User: What surface does this minibinder cover on its target, a DUF4325 domain-containing protein from Bacillaceae?

Target: MRAPMAQWGTALTERDLGREIRTHFLDSLSLDNTIVVDFANVEMINSSFADELFAKLIAEVGASKVRAKVKLVNTSPVIKIIINEAIFTRSKMPAK

Starting binder: SEELEEKFVEAQYEVIREIINNLDESKEKLLKRLEEIAKKKFKDNPKIGEQIIDKFKKIFKTSKTIKEILEKVAEKFIAELEELGFLIIPN

Backbone model:
């Protein structure tokens, strides 16, 4: 599966959008597909979007599967940091 | 130790957030904010705080804009996360 993120806009900042895309990623991963997440032409994301799409994905399917099956391409260092910060922050939260 | 490594990672994320939230600030004021973060975070390990501050000073000296500073800090931090085993989604 290839996901051109710019199809949803150049600024990806909404929790519901992140949640919606996560359902598509979960469906694809359930079929044992790799996902290429393409950030070409995406100017910004925020922590809320990154948490809903990536941090919660890891919480559901595990870091091992995400590391093996989910590839980020055309990320800026800043986008990459925001994603990894969201993952790190959620990994420190109590399970509830 | 793992606790000190996590503290270092937490400080780096705090630094990134501070830069993002102050993109329109002067370089001098932003550097002072980052120095305060490092000093507070590592008040019990002042040599670590000084090493972090020296790294920021080098990046600030070679950068013209806050955007360039953000990109360089993010690049170095990604490399450090990978080295420490904290990078979850690689390239």
């Amino acid at each position: 599966m290839r996901a051109p993120m710019a199809q949803w806009g150049t600024a990806l900042t909404e929790r519901d959008l992140g949640r919606e895309i996560r359902t598509h990623f979960l469906d694809s991963l359930s079929l044992d597909n790799t996902i290429v997440v393409d950030f070409a032409n995406v100017e910004m994301i925020n922590s809320s979007f990154a948490d809903e799409l990536f941090a919660k994905l890891i919480a559901e399917v595990g870091a091992s599967k995400v590391r093996a099956k989910v590839k980020l391409v055309n990320t800026s260092p800043v986008i990459k940091i925001i994603i990894n910060e969201a993952i790190f922050t959620r990994s420190k939260m109590p399970a509830k | 130790s793992e606790e000190l490594e996590e503290k270092f990672v937490e400080a780096q994320y705090e630094v990134i957030r501070e830069i993002i939230n102050n993109l329109d600030e002067s370089k001098e004021k932003l550097l002072k904010r980052l120095e305060e973060i490092a000093k507070k975070k590592f008040k019990d390990n002042p040599k670590i705080g000084e090493q972090i501050i020296d790294k920021f000073k080098k990046i600030f000296k070679t950068s013209k804009t806050i955007k360039e500073i953000l990109e360089k800090v993010a690049e170095k931090f990604i490399a450090e996360l990978e080295e420490l085993g904290f990078l979850i989604i690689p390239n």

Advisor: Binder helices 1 and 4 cover a largely helical stretch from target P77 to K92, while the binder's tail reaches nonpolar target residues F54, V66 and L72. All structures and binding outcomes here are computed, not measured.

User: Describe the change in predicted affinity from binder edits V9A, E75H, I78K and L81I.

Advisor: Predicted affinity falls sharply. Originally, binder V9 rests on target F88, binder E75 on target P77, and binder I78 on target K80 and I81. I78K may put like charges together, but no reliable pose emerges to show this.

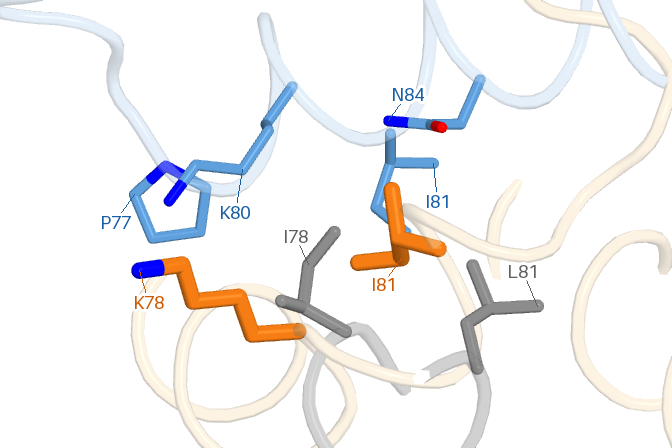
I78K and L81I overlaid on the earlier pose near target K80 and I81, with old side chains gray, new ones orange and target residues blue. Throughout, dashed lines are the polar contacts of just the one model drawn; the description keeps to bonds found in a majority of the models.

User: What happens to binding in the I16Y, I78V, F86V, N91E variant?

Advisor: It likely goes down. Binder residue 16 trades target I81 for V78 and I82, and F86V gives up target F88. Those losses may outweigh the salt bridge N91E gains with target K80. The smaller binder V78 still reaches target K80 and I81, and adds P77.

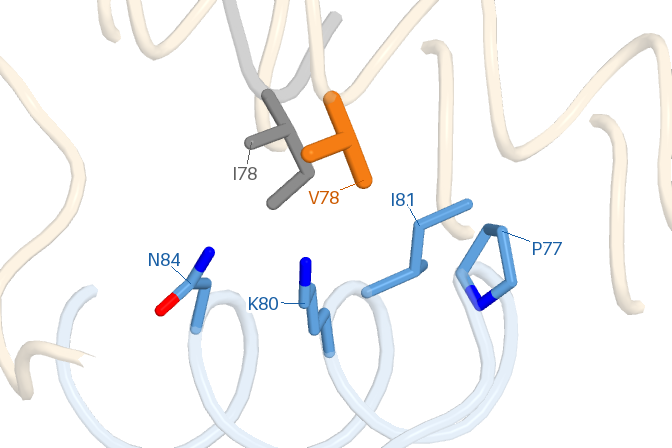
I78V beside target P77, K80, I81 and N84.

User: Statement: E10Y, E75V, L81W and L87Y would impair recognition of the target. True?

Advisor: True, predicted recognition is impaired. Binder W81 settles against target I81, but binder Y13 loses that contact, suggesting competition for space. Binder E6 also loses its salt bridge to target K92, and binder V9 leaves target F88.

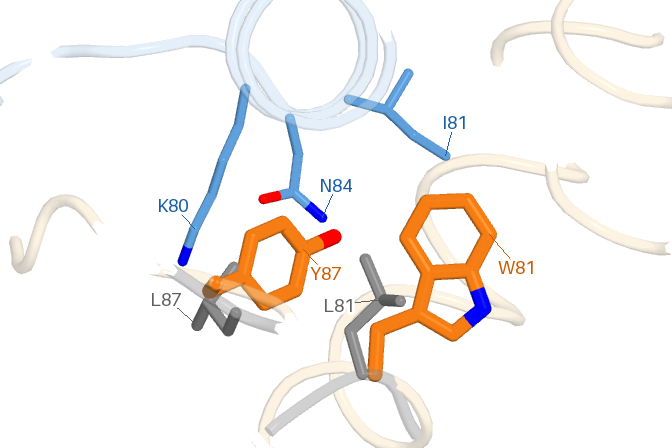
L87Y and L81W beside target K80, I81 and N84.

User: I need a binder at least as good as the best design so far. Does the E10D, Y13K, I89M variant clear that bar?

Advisor: No, it is predicted to fall far short. Y13K removes a ring spanning target I81, N84, E85 and F88, while E10D shortens another neighbor of target F88. I89M alters the tail's nonpolar anchor. Lost packing is plausible, though the variant cannot be placed with confidence.

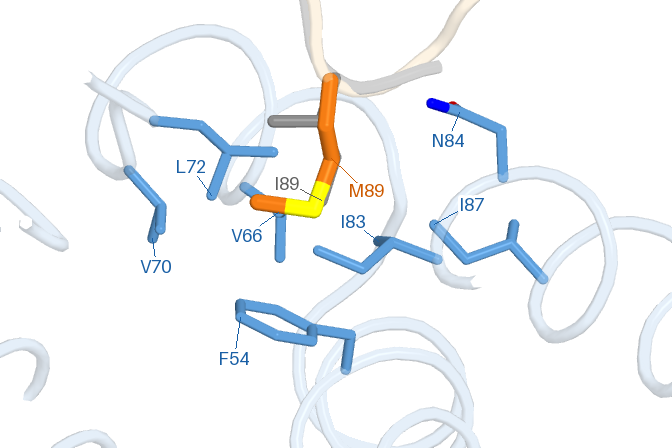
I89M among target F54, V66, L72 and I87.

User: True or false: E6Q, I78Y and L81Y make this a weaker binder.

Advisor: True, it is predicted to become weaker. E6Q removes the charge that pairs with target K92. Binder Y78 hydrogen-bonds to target K80 but leaves target I81 to binder Y81. The tail also loses hydrogen bonds to target N84 and K80, perhaps displaced by the larger rings.

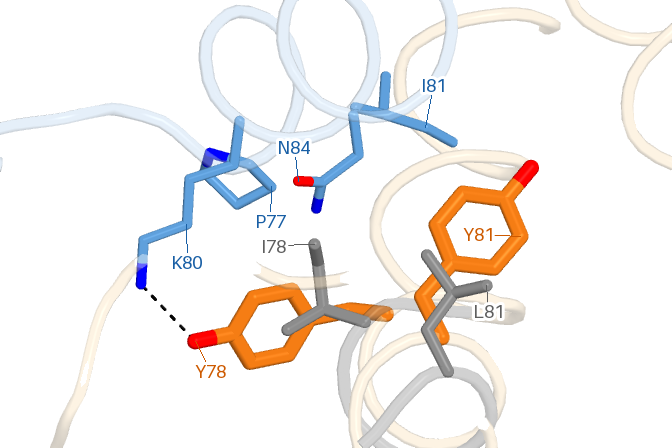
I78Y and L81Y near target K80, I81 and N84.

User: How does predicted affinity change with R17H, E71M, F77A and I89L?

Advisor: Predicted affinity rises, making this the best design so far, and all four edits carry forward. Binder L89 loses target F54 but keeps V66, L72 and I87, and the tail's backbone gains hydrogen bonds to target N84 and K80. Binder H17 replaces a salt bridge to target E85 with a hydrogen bond and packing. Binder M71 lies against target P77, while F77A largely releases target I81. A better-seated tail may help, but no edit is isolated.

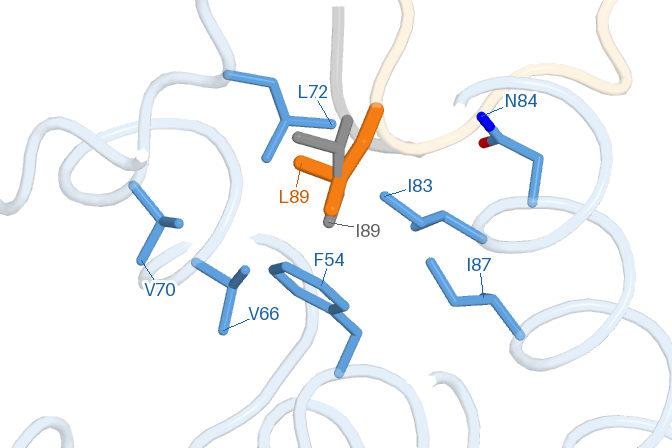
I89L among target F54, V66, L72, N84 and I87.

User: What happens to binding with E6P, Y13F, E75Y and N91T?

Advisor: It likely goes down a long way. E6P removes the salt bridge to target K92, although binder E10 takes it up, and proline may distort helix 1. Binder P90 loses its hydrogen bond to target K80. Binder F13 keeps the tyrosine's partners, so its contacts do not explain the drop.

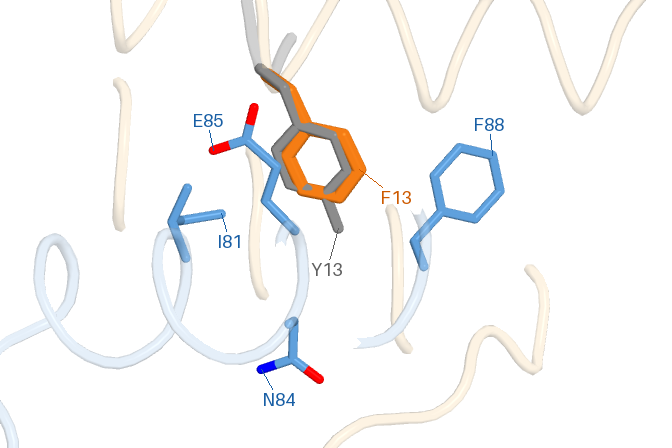
Y13F against target I81, N84, E85 and F88.

User: Would Y13H, I16V and L89E impair recognition?

Advisor: Yes, predicted recognition is severely impaired, and the pose changes. Binder residues 13 and 16 both leave target I81. Where binder L89 nestles among target V66, L72 and I87, glutamate only grazes target L72 and V73, plausibly because burying a charge is costly.

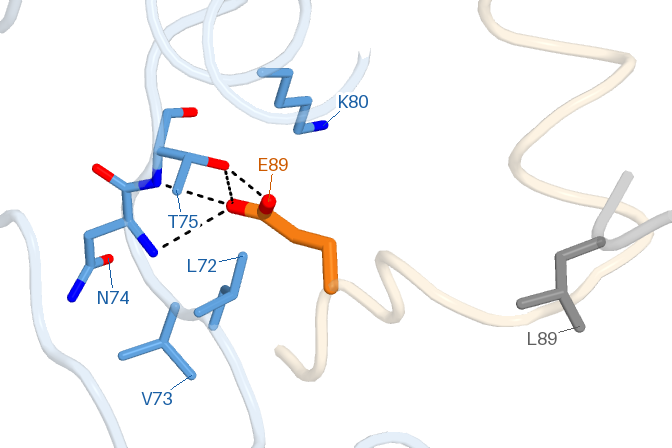
L89E near target L72, V73 and K80, with the old binder overlaid on the new pose.

User: Is the E6D, M71E, P90S variant at least as good as the best design so far?

Advisor: Yes, it roughly matches it in the predictions, but is not carried forward. Binder D6 keeps the salt bridge to target K92 and adds contact with target F88. M71E loosens contact with target P77, while P90S swaps a hydrogen bond to target K80 for one to the backbone of target L72. These changes may cancel.

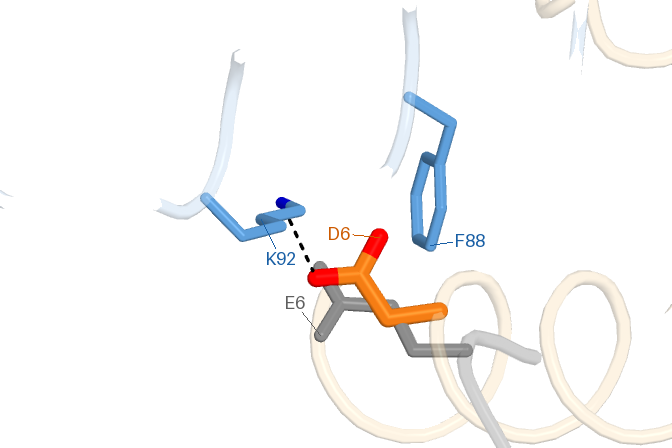
E6D beside target F88 and K92.

User: True or false: Q12G, Y13F and L89I weaken binding.

Advisor: True, modelled binding weakens. Binder I89 regains target F54, but the backbone hydrogen bonds from binder residues 89 and 90 disappear, and binder F13 loses target I81. Binder residue 12 has no stable target contact either way, though glycine could loosen its helix.

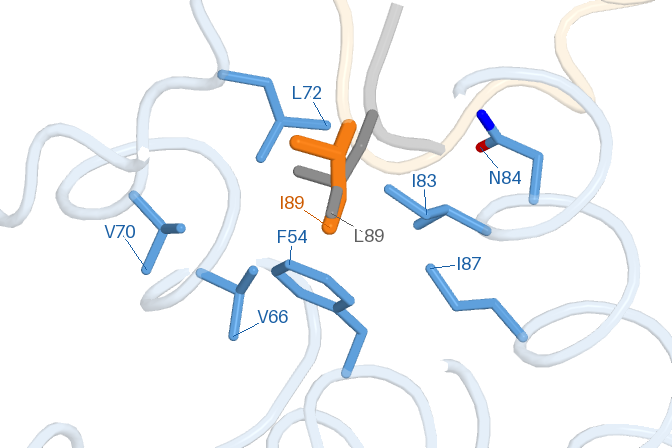
L89I among target F54, V66, L72, N84 and I87.

User: Describe the change in predicted affinity from Y13F, I20L and P90S.

Advisor: Predicted affinity rises, and all three edits join the best design so far. Binder F13 retains target I81, E85 and F88, and binder L20 rests on target V78, which isoleucine only brushes. Binder S90 pairs backbone to backbone with target L72, and binder L89 adds target I83. Y13F and P90S also occur in variants that do not improve, so the gain may depend on I20L or on the combination.

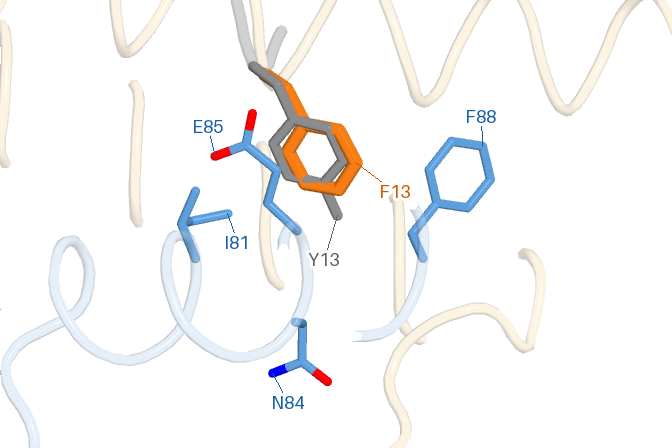
Y13F against target I81, N84, E85 and F88.

User: What happens to binding with F13N, L89W and N91S?

Advisor: It likely drops steeply. Binder N13 keeps target E85 but loses I81 and F88, probably being too small and polar to cover them. Binder W89 stays in the nonpolar pocket and hydrogen-bonds to the backbone of target V70, but gives up target F54 and the bond to target N84.

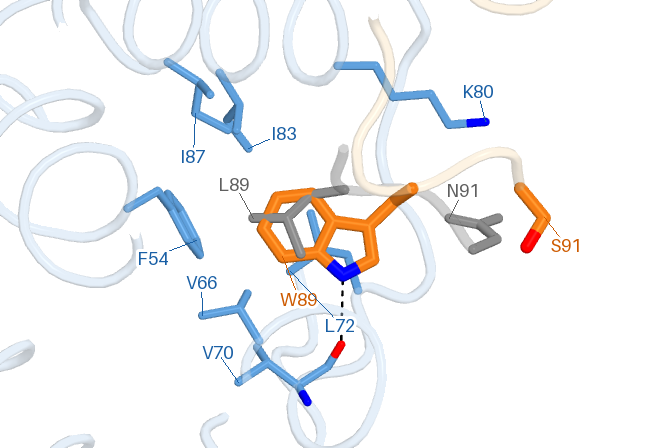
L89W and N91S near target F54, V70, L72 and K80.

User: Statement: F13W, H17F, I88Y and N91L would impair recognition. True?

Advisor: True, predicted recognition suffers greatly. H17F forfeits the hydrogen bond to target E85, leaving a nonpolar ring against that charge. Packing on target V66, P77 and V78 also thins. Binder W13 and Y88 keep their predecessors' partners, so their part is unclear.

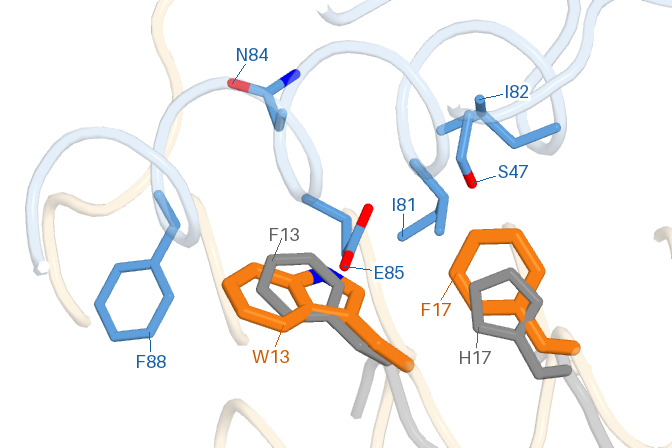
F13W and H17F near target I81, I82, E85 and F88.

User: Does the V9Q, E75K, I78T, I88S variant at least equal the best design so far?

Advisor: No, it falls far short in the predictions, with no dependable pose. Binder V9, I78 and I88 normally cover target F88, I81 and I87 respectively, so making them polar probably sacrifices hydrophobic packing. E75K also reverses a charge beside target P77.

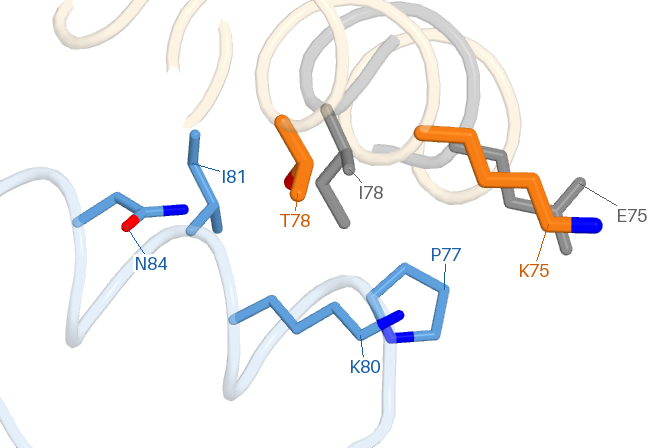
I78T and E75K near target P77, K80 and I81.

User: True or false: F13H, I78E, S90D and N91L make a weaker binder.

Advisor: True, it is predicted to be much weaker, and the pose shifts. Binder H13 hydrogen-bonds to target E85 and binder E78 forms a salt bridge with target K80, but both abandon target I81. S90D loses the backbone pairing with target L72. The new polar links seem a poor exchange.

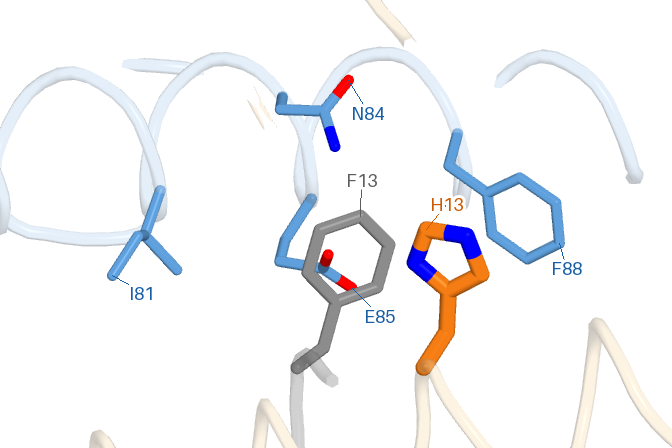
F13H beside target I81, N84, E85 and F88.

User: What do F13S, L87V and I88L do to predicted affinity?

Advisor: Predicted affinity falls sharply. F13S removes the ring covering target I81, E85 and F88, while the other edits reshape the tail where it meets target N84 and I87. The pose is too uncertain to assign new contacts.

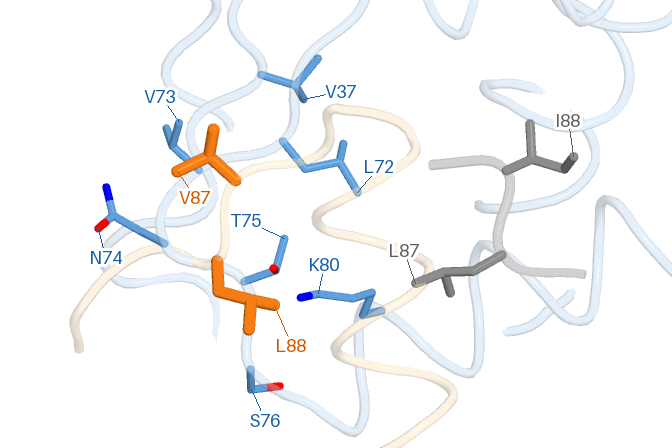
I88L and L87V overlaid on the earlier pose, with target L72, V73, N74 and K80.

User: Which design is best overall?

Advisor: The one carrying Y13F, R17H, I20L, E71M, F77A, I89L and P90S. It has a confidently modelled interface and is predicted to bind far better than the start.

Its sequence: SEELEEKFVEAQFEVIHEILNNLDESKEKLLKRLEEIAKKKFKDNPKIGEQIIDKFKKIFKTSKTIKEILMKVAEKAIAELEELGFLILSN

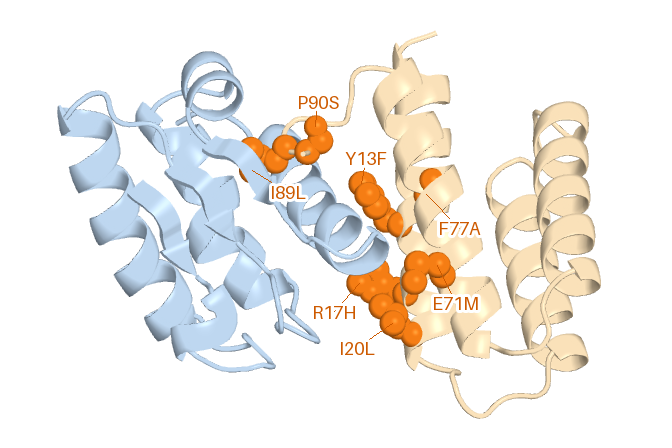
The whole final complex, with the target pale blue, the binder pale orange and side chains that differ from the start as orange spheres.

User: What does this target want from a binder?

Advisor: The predictions favor nonpolar cover from target P77 to F88: phenylalanine or tyrosine at binder position 13 and isoleucine at 78, supported by binder V9, I16, L20 and F86. In the tail, they favor binder L89 in the pocket around target V66, L72 and I87, with backbone hydrogen bonds to target N84 and L72. At the edges, they favor a hydrogen-bond donor at binder 17 for target E85 and an acid at binder 6 or 10 for target K92.

They disfavor variants with small or polar replacements at binder 13, polar or charged ones at 78, charge or great bulk at 89, or proline or glycine in helix 1. Because the edits always come in groups, each of these preferences remains an inference.